Substitutions in an antibody Fv against a HigB family toxin

The starting design is an antibody Fv directed at a type II toxin-antitoxin system HigB family toxin from a Parachlamydiaceae bacterium. All structures and binding changes here are computed predictions, not experimental observations.

Target sequence: MRIITKRSITECWNRYPDSKPSLAIWEERMYMADCRNHEELKKIFSTADYIPNPYFKHLTLFNIKGNDYRLGVDIFFNTGHIFLKWFGKHSEYDNINFTKLSNEGFRLC

Starting Fv: VH: EVQLVESGGGLVQPGGSLRLSCAASGFTISYEEMSWVRQAPGKGLEWVASIYIYDGDTDYADSVKGRFTISADTSKNTAYLQMNSLRAEDTAVYYCARFSIFSDAFDLWGQGTLVTVSS VL: DIQMTQSPSSLSASVGDRVTITCRASQDIDDVLAWYQQKPGKAPKLLIYSADRLQSGVPSRFSGSGSGTDFTLTISSLQPEDFATYYCQQSFTDVYTFGQGTKVEIK

Numbering is sequential along each chain and follows no antibody scheme. In CDR-H3, heavy-chain Phe102 sits among target Tyr55, Phe56, Leu101 and Phe106, while heavy-chain Ile101 and Asp104 engage target Lys85. Light-chain Val32 and Phe92 cover target Phe76 and Phe83, and light-chain Asp31 and Asp52 form salt bridges with target Lys57. Each mutant is built on and compared with the baseline, meaning the best design so far.

1. Heavy-chain p.Asp57Ser comes with light-chain p.Asp30Asn. The former aspartate has no lasting target contact, and the latter rests on target Phe76. The predicted interface is better than the baseline's, so both are carried forward. Light-chain Asn30 keeps that packing and adds hydrogen bonds to target Asn78 and Thr79. Heavy-chain Ser57 grazes target Lys6, which gains a salt bridge with heavy-chain Glu33. A neutral amide may suit the aromatic neighbour better than a carboxylate, though either substitution could be responsible.

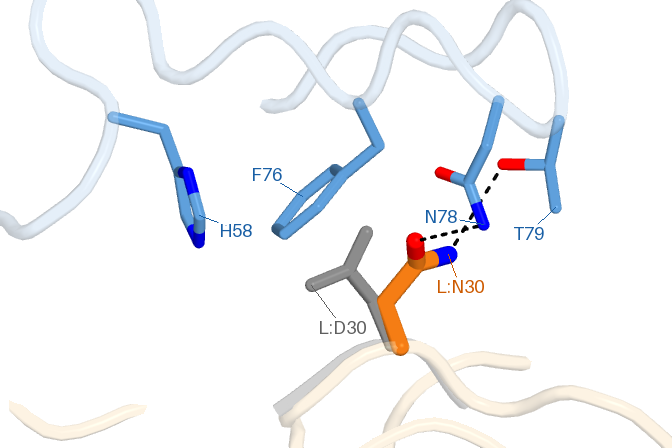
Light-chain p.Asp30Asn, with the old side chain in gray, the new one in orange, and target His58, Phe76, Asn78 and Thr79 in blue. Dashes in these pictures mark polar contacts in a single prediction; the text follows the consensus of the predictions, so the two can differ.

2. Light-chain p.Asp31Glu lengthens an acid that salt-bridges target Lys57 and hydrogen-bonds to target His58. Under this substitution, modelled binding is better, and it joins the baseline. The glutamate still lies against Lys57 and bonds to His58 but lacks the salt bridge, while light-chain Arg53 gains packing on target Pro54. The extra reach may let nearby residues settle, but the contacts do not clearly explain the gain.

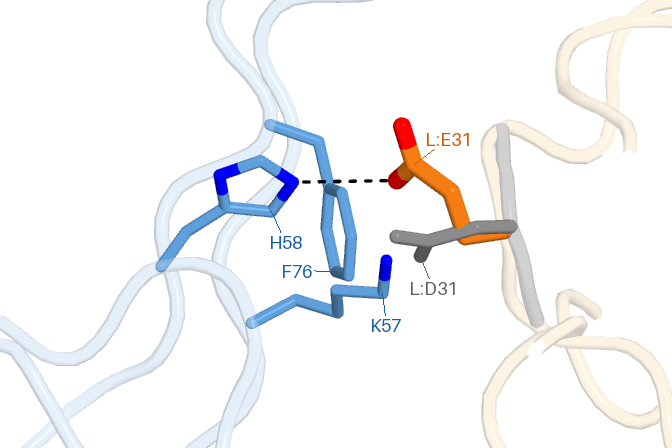
Light-chain p.Asp31Glu beside target Lys57, His58 and Phe76.

3. Heavy-chain p.Arg98Asn replaces the salt-bridge partner of target Glu104. With it, predicted affinity falls, and the arginine stays. The asparagine makes no persistent contact, being presumably too short as well as uncharged. New hydrogen bonds elsewhere, to target Arg7 and Asn103, apparently fail to compensate.

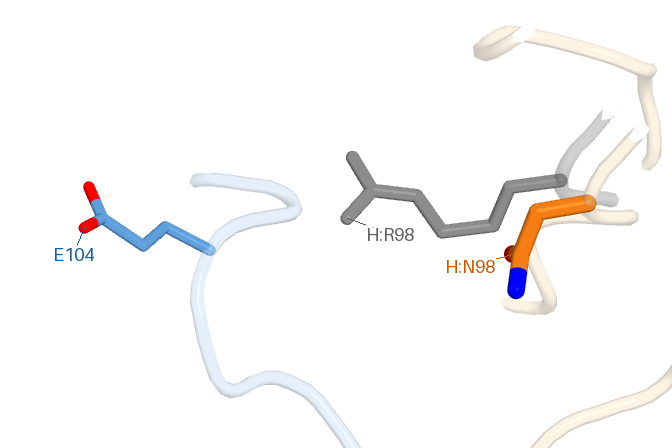
Heavy-chain p.Arg98Asn with target Glu104.

4. Heavy-chain p.Tyr52Arg and p.Ile101Lys go in together. The tyrosine lies against target Arg7 and hydrogen-bonds to target Glu11; the isoleucine contacts target Arg7, Lys85, Phe106 and Leu108. Following these substitutions, the target is expected to be bound far worse than by the baseline, and neither is kept. The complex cannot be modelled reliably, so the new contacts are unknown. Positive charges near target Arg7 and Lys85, one replacing a hydrophobic side chain, are a plausible cause.

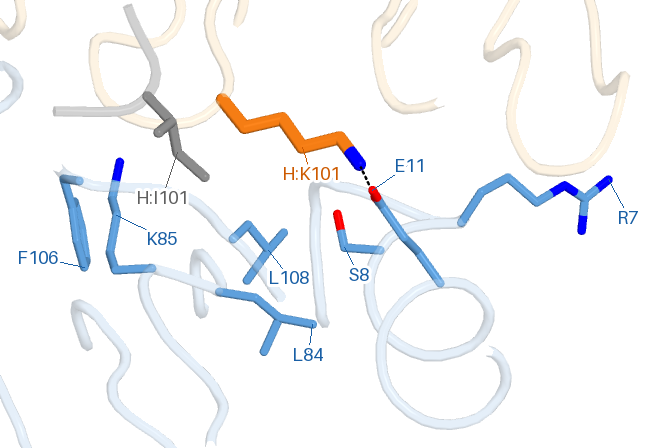
Heavy-chain p.Ile101Lys with target residues including Arg7, Lys85, Phe106 and Leu108.

5. Heavy-chain p.Tyr54Arg is paired with heavy-chain p.Phe102Tyr. The old tyrosine leans on target Glu11, and the phenylalanine occupies a pocket of target Tyr55, Phe56, Leu101, Ser102, Asn103 and Phe106. All told, this mutant is predicted to bind far more weakly and is dropped. The arginine stays on Glu11 and bonds to the backbone of target Leu108, but the new tyrosine retains only Leu101 from the pocket. A poorly accommodated hydroxyl is the likelier culprit, although it is not tested alone.

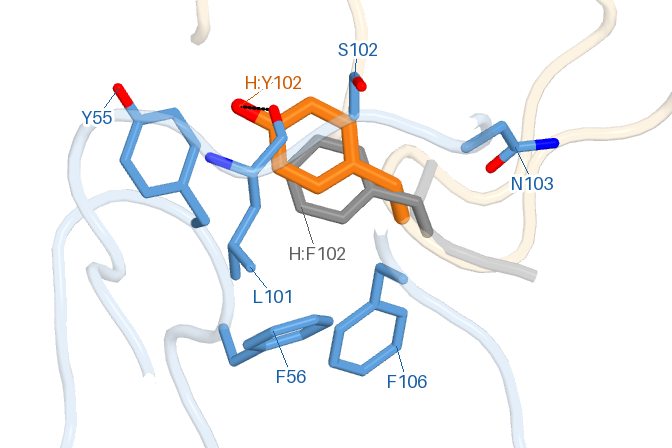
Heavy-chain p.Phe102Tyr with target Tyr55, Phe56, Leu101, Ser102, Asn103 and Phe106.

6. Heavy-chain p.Tyr31Pro changes a CDR-H1 residue lying against target Arg107. The mutant's computed grip is looser than before, so the baseline stands. The proline only brushes target Arg7 and Glu11. Losing the broad ring against the arginine probably matters, and proline may also constrain the loop.

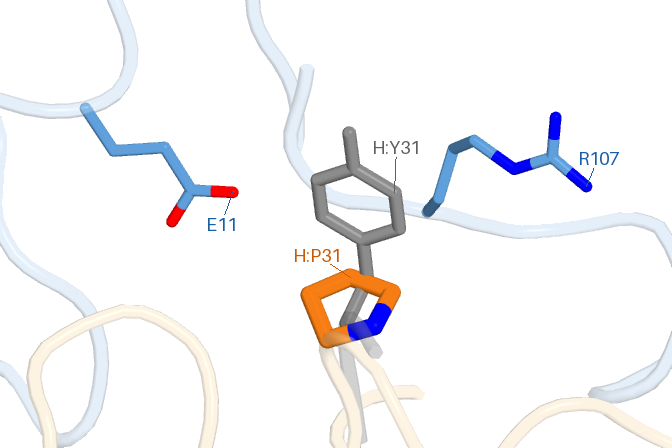
Heavy-chain p.Tyr31Pro with target Glu11 and Arg107.

7. Heavy-chain p.Tyr31Arg replaces that same neighbour of target Arg107, and heavy-chain p.Ser100Asn replaces a serine just within reach of target Asn103. The modelled interface is worse than the baseline's, and both are set aside. The new asparagine packs against Asn103 and bonds to its backbone, while the new arginine meets Arg107. Repulsion between the arginines may outweigh the added bond.

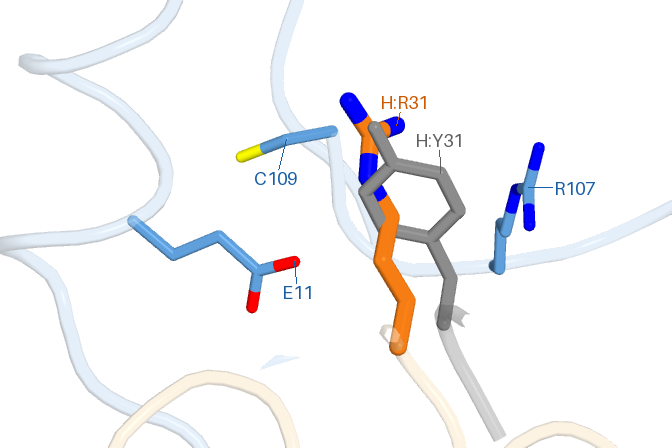
Heavy-chain p.Tyr31Arg near target Glu11, Arg107 and Cys109.

8. Light-chain p.Ser91Tyr enlarges a CDR-L3 residue that skims target Phe83. Under this substitution, predicted binding is far worse, and the serine remains. The tyrosine finds no stable target contact, and both heavy-chain Asp104 and light-chain Phe92 lose their packing on Phe83. The ring seems to displace its neighbours, suggesting that a position with little target contact can still have little room.

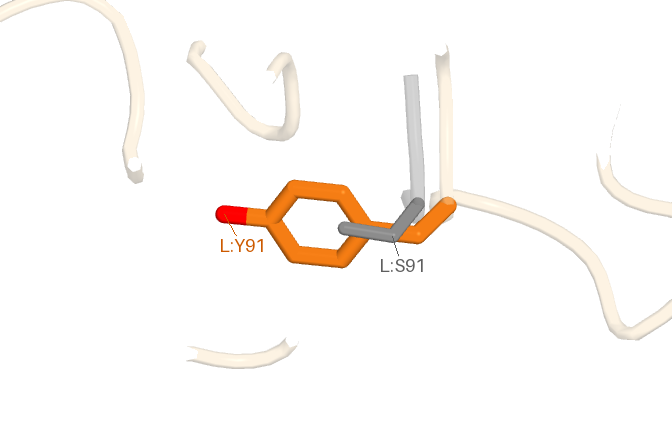
Light-chain p.Ser91Tyr, with no target residue near enough to draw.

9. Light-chain p.Tyr96Phe takes the hydroxyl off a residue that hydrogen-bonds to target Lys6. With it, computed affinity stays about where it was, and the baseline keeps tyrosine. The phenylalanine has no regular target contact, while light-chain Ser50 regains a backbone bond to target Lys57. The bond to Lys6 is probably either worth little or offset.

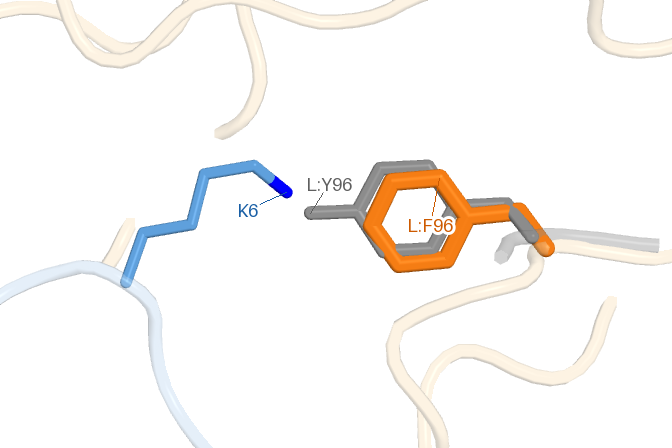
Light-chain p.Tyr96Phe with target Lys6.

10. Heavy-chain p.Ile101Val shortens the side chain that contacts target Arg7, Lys85, Phe106 and Leu108. Following this substitution, the target is predicted to be bound less well, so isoleucine stays. Valine preserves the backbone bond to Lys85 and still meets Arg7 and Phe106, but no longer packs against Lys85 or Leu108. The site appears to need the extra carbon to fill it.

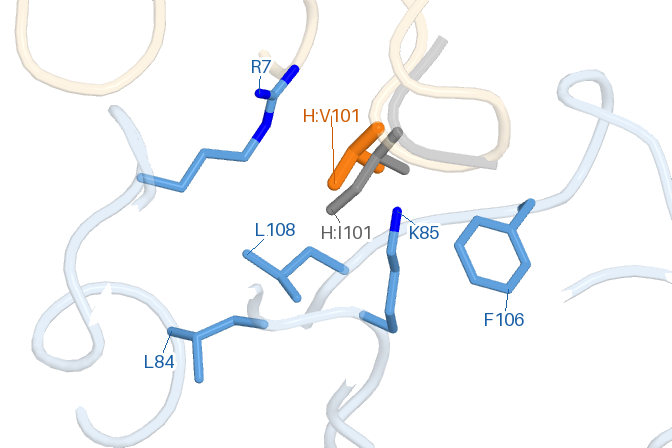
Heavy-chain p.Ile101Val among target Arg7, Leu84, Lys85, Phe106 and Leu108.

11. Heavy-chain p.Phe102Leu puts an aliphatic side chain where the ring touches target Tyr55, Phe56, Leu101, Ser102, Asn103 and Phe106. All told, the mutant is expected to bind more strongly, and it becomes the baseline. Leucine keeps all those partners. Heavy-chain Asp107 gains a hydrogen bond to target Asn103, and light-chain Arg53 gains one to the backbone of target Asn53. The smaller hydrophobe may fill the pocket while letting the surrounding loops seat more closely.

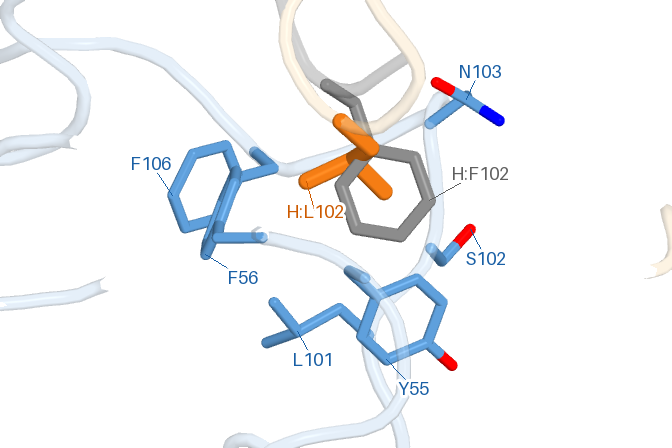
Heavy-chain p.Phe102Leu with target Tyr55, Phe56, Leu101, Ser102, Asn103 and Phe106.

12. Light-chain p.Asp94Glu extends an acid in marginal contact with target Lys6. The modelled grip is about as tight as before, and the substitution is not adopted. Glutamate only grazes target Thr5 and Lys6, so the added length seems to buy nothing at this edge of the interface.

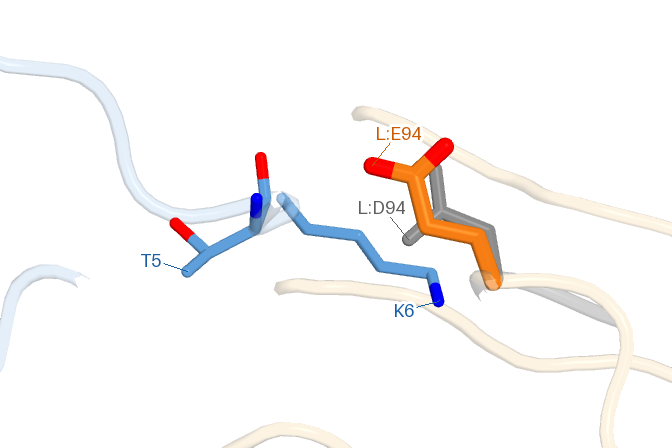
Light-chain p.Asp94Glu near target Thr5 and Lys6.

13. Light-chain p.Val32Ile and p.Tyr96Asn alter a valine on target Phe76 and Phe83 and a tyrosine bonded to target Lys6. The computed interface is worse than that of the baseline, which stays unchanged. Both new residues keep those contacts, but heavy-chain Asp59 loses its salt bridge with Lys6, and heavy-chain Asp104 comes off Phe83. The cost may be indirect, through shifted heavy-chain loops, and cannot be assigned to either substitution.

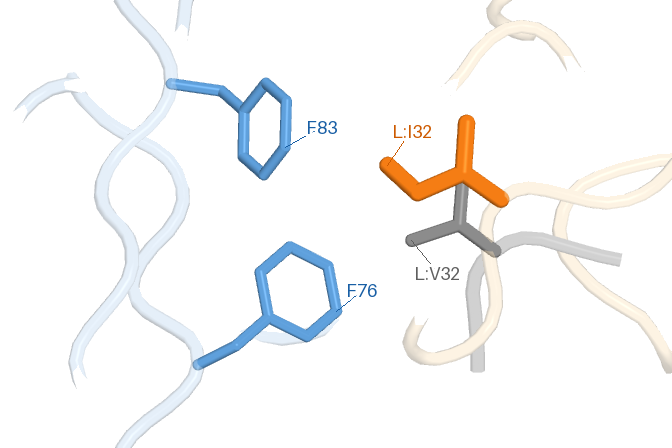
Light-chain p.Val32Ile beside target Phe76 and Phe83.

14. Heavy-chain p.Tyr54Lys and p.Phe99Leu replace a tyrosine resting on target Glu11 and a phenylalanine that scarcely reaches target Arg7. Under this pair, predicted binding is better, and both enter the baseline. The lysine lies against Glu11 without a salt bridge, and the leucine has no sustained target contact. General charge attraction or easier packing within CDR-H3 could help, but the contacts leave the cause open. Arginine at heavy-chain position 54 offers the same charge in mutant 5, where the pocket substitution may mask any benefit.

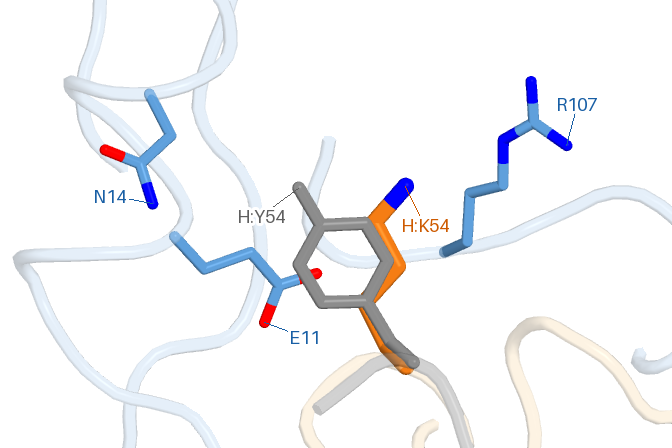
Heavy-chain p.Tyr54Lys with target Glu11, Asn14 and Arg107.

15. Heavy-chain p.Asp104Tyr accompanies light-chain p.Arg53Tyr. The aspartate salt-bridges target Lys85, touches target Phe83 and sits near target Asp74. The arginine hydrogen-bonds along the target backbone from Asn53 to Phe56, close to target Lys57. With both substitutions, predicted affinity falls steeply, and neither is retained. Heavy-chain Tyr104 bonds to Asp74 and keeps Phe83, whereas light-chain Tyr53 merely rests on Lys57. Heavy-chain Arg98 also loses target Glu104. Removing like-charge neighbours apparently cannot repay the lost salt bridges and backbone bonds.

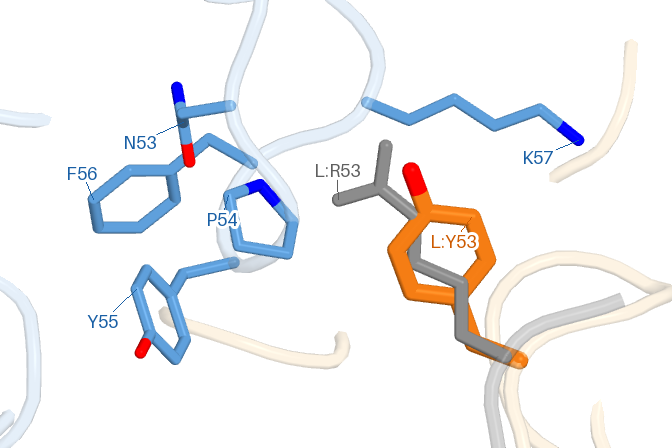
Light-chain p.Arg53Tyr along target Asn53, Pro54, Tyr55, Phe56 and Lys57.

16. Heavy-chain p.Ser57Phe is combined with light-chain p.Arg53Tyr. The serine lightly touches target Lys6, and the arginine holds the same stretch of target backbone. Following these substitutions, the target is expected to be bound worse, so the baseline stands. The phenylalanine packs against Lys6 and the tyrosine against target Pro54, Tyr55 and Lys57, but the backbone bonds are gone. Both mutants lacking this arginine fare poorly, which suggests that packing is no replacement for its hydrogen bonds.

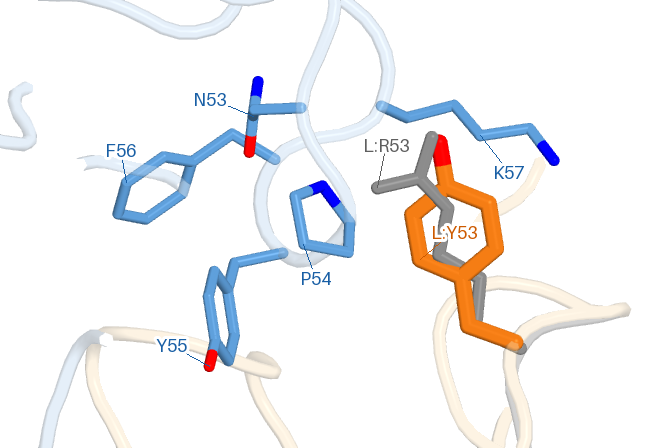
Light-chain p.Arg53Tyr beside the target loop from Asn53 to Lys57.

17. Heavy-chain p.Leu102Asn comes with light-chain p.Ser91Ala. The leucine fills the pocket around target Phe56 and Phe106, and the serine brushes target Phe83. All told, this mutant is computed to bind far more weakly and is discarded. The alanine behaves much like the serine, but the asparagine trades all the pocket packing for a bond to the backbone of target Ser102. Asparagine resembles leucine in shape, so polarity in a hydrophobic site is the likely problem.

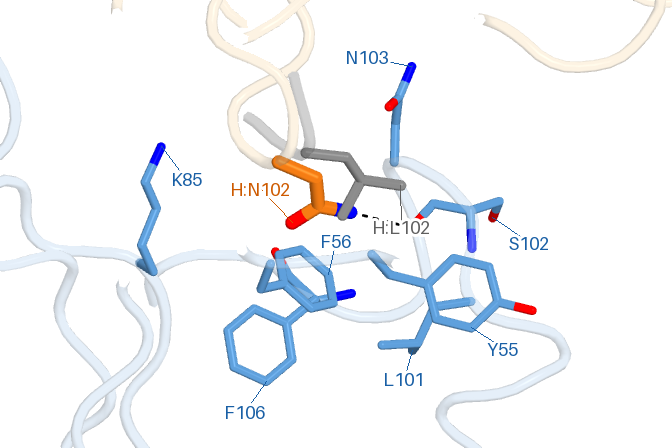
Heavy-chain p.Leu102Asn with target residues including Tyr55, Phe56, Leu101, Ser102 and Phe106.

18. Heavy-chain p.Ser57Ile and p.Leu102Trp enlarge the serine grazing target Lys6 and the leucine in that same pocket. The predicted grip is far looser than before, and neither is kept. The isoleucine still hardly meets Lys6. The tryptophan reaches target Phe56, Leu101 and Phe106 but loses target Tyr55, Ser102 and Asn103, and heavy-chain Asp107 no longer bonds to Asn103. The indole is probably too large to seat, though the pairing prevents a firm assignment.

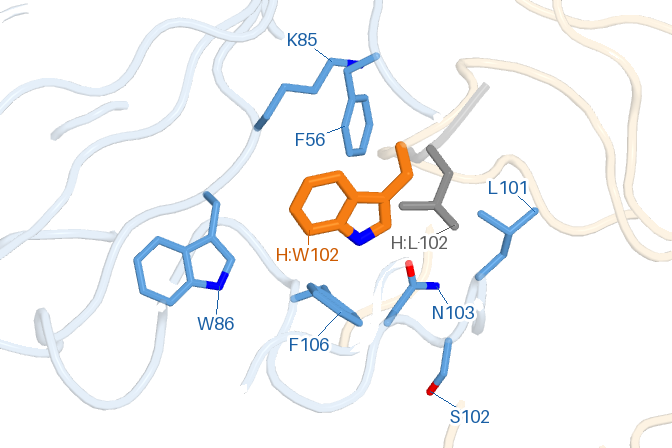
Heavy-chain p.Leu102Trp with target residues including Phe56, Leu101, Ser102, Asn103 and Phe106.

The best design overall is mutant 14. It carries heavy-chain p.Tyr54Lys, p.Asp57Ser, p.Phe99Leu and p.Phe102Leu, plus light-chain p.Asp30Asn and p.Asp31Glu. Its interface is modelled with confidence, and it is predicted to bind far better than the starting Fv.

Final Fv: VH: EVQLVESGGGLVQPGGSLRLSCAASGFTISYEEMSWVRQAPGKGLEWVASIYIKDGSTDYADSVKGRFTISADTSKNTAYLQMNSLRAEDTAVYYCARLSILSDAFDLWGQGTLVTVSS VL: DIQMTQSPSSLSASVGDRVTITCRASQDINEVLAWYQQKPGKAPKLLIYSADRLQSGVPSRFSGSGSGTDFTLTISSLQPEDFATYYCQQSFTDVYTFGQGTKVEIK

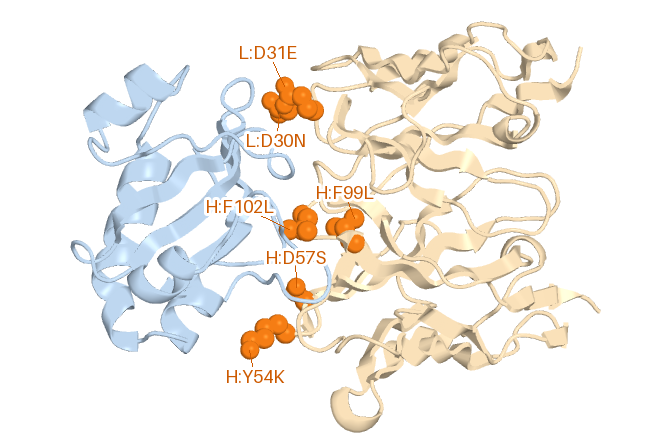
The whole final complex, with the target in pale blue, the binder in pale orange and the side chains that differ from the start as orange spheres.

So what does this target want? At the centre, the predictions favor closely sized hydrophobes: isoleucine at heavy-chain 101, and leucine at heavy-chain 102 in the pocket lined by target Tyr55, Phe56, Leu101 and Phe106. They also favor keeping target Phe76 and Phe83 covered by light-chain Val32 and Phe92, with a small residue at light-chain 91.

Around that core, they favor specific partners: heavy-chain Arg98 for target Glu104, heavy-chain Tyr31 for target Arg107, and light-chain Glu31 for target Lys57 and His58. On the weaker evidence of paired substitutions, they also support heavy-chain Asp104 at target Lys85, light-chain Arg53 along the target backbone, light-chain Asn30 at target Thr79, and heavy-chain Tyr52 and Lys54 by target Glu11. Conservative changes at light-chain 94 and 96 make little predicted difference.

The predictions argue against polar or oversized residues at heavy-chain 102, shorter or positively charged ones at heavy-chain 101, a large ring at light-chain 91, and proline or arginine at heavy-chain 31. They also caution against replacing a charged residue just because it sits near a like charge, since its salt bridge or backbone bonds may be worth more than the repulsion costs.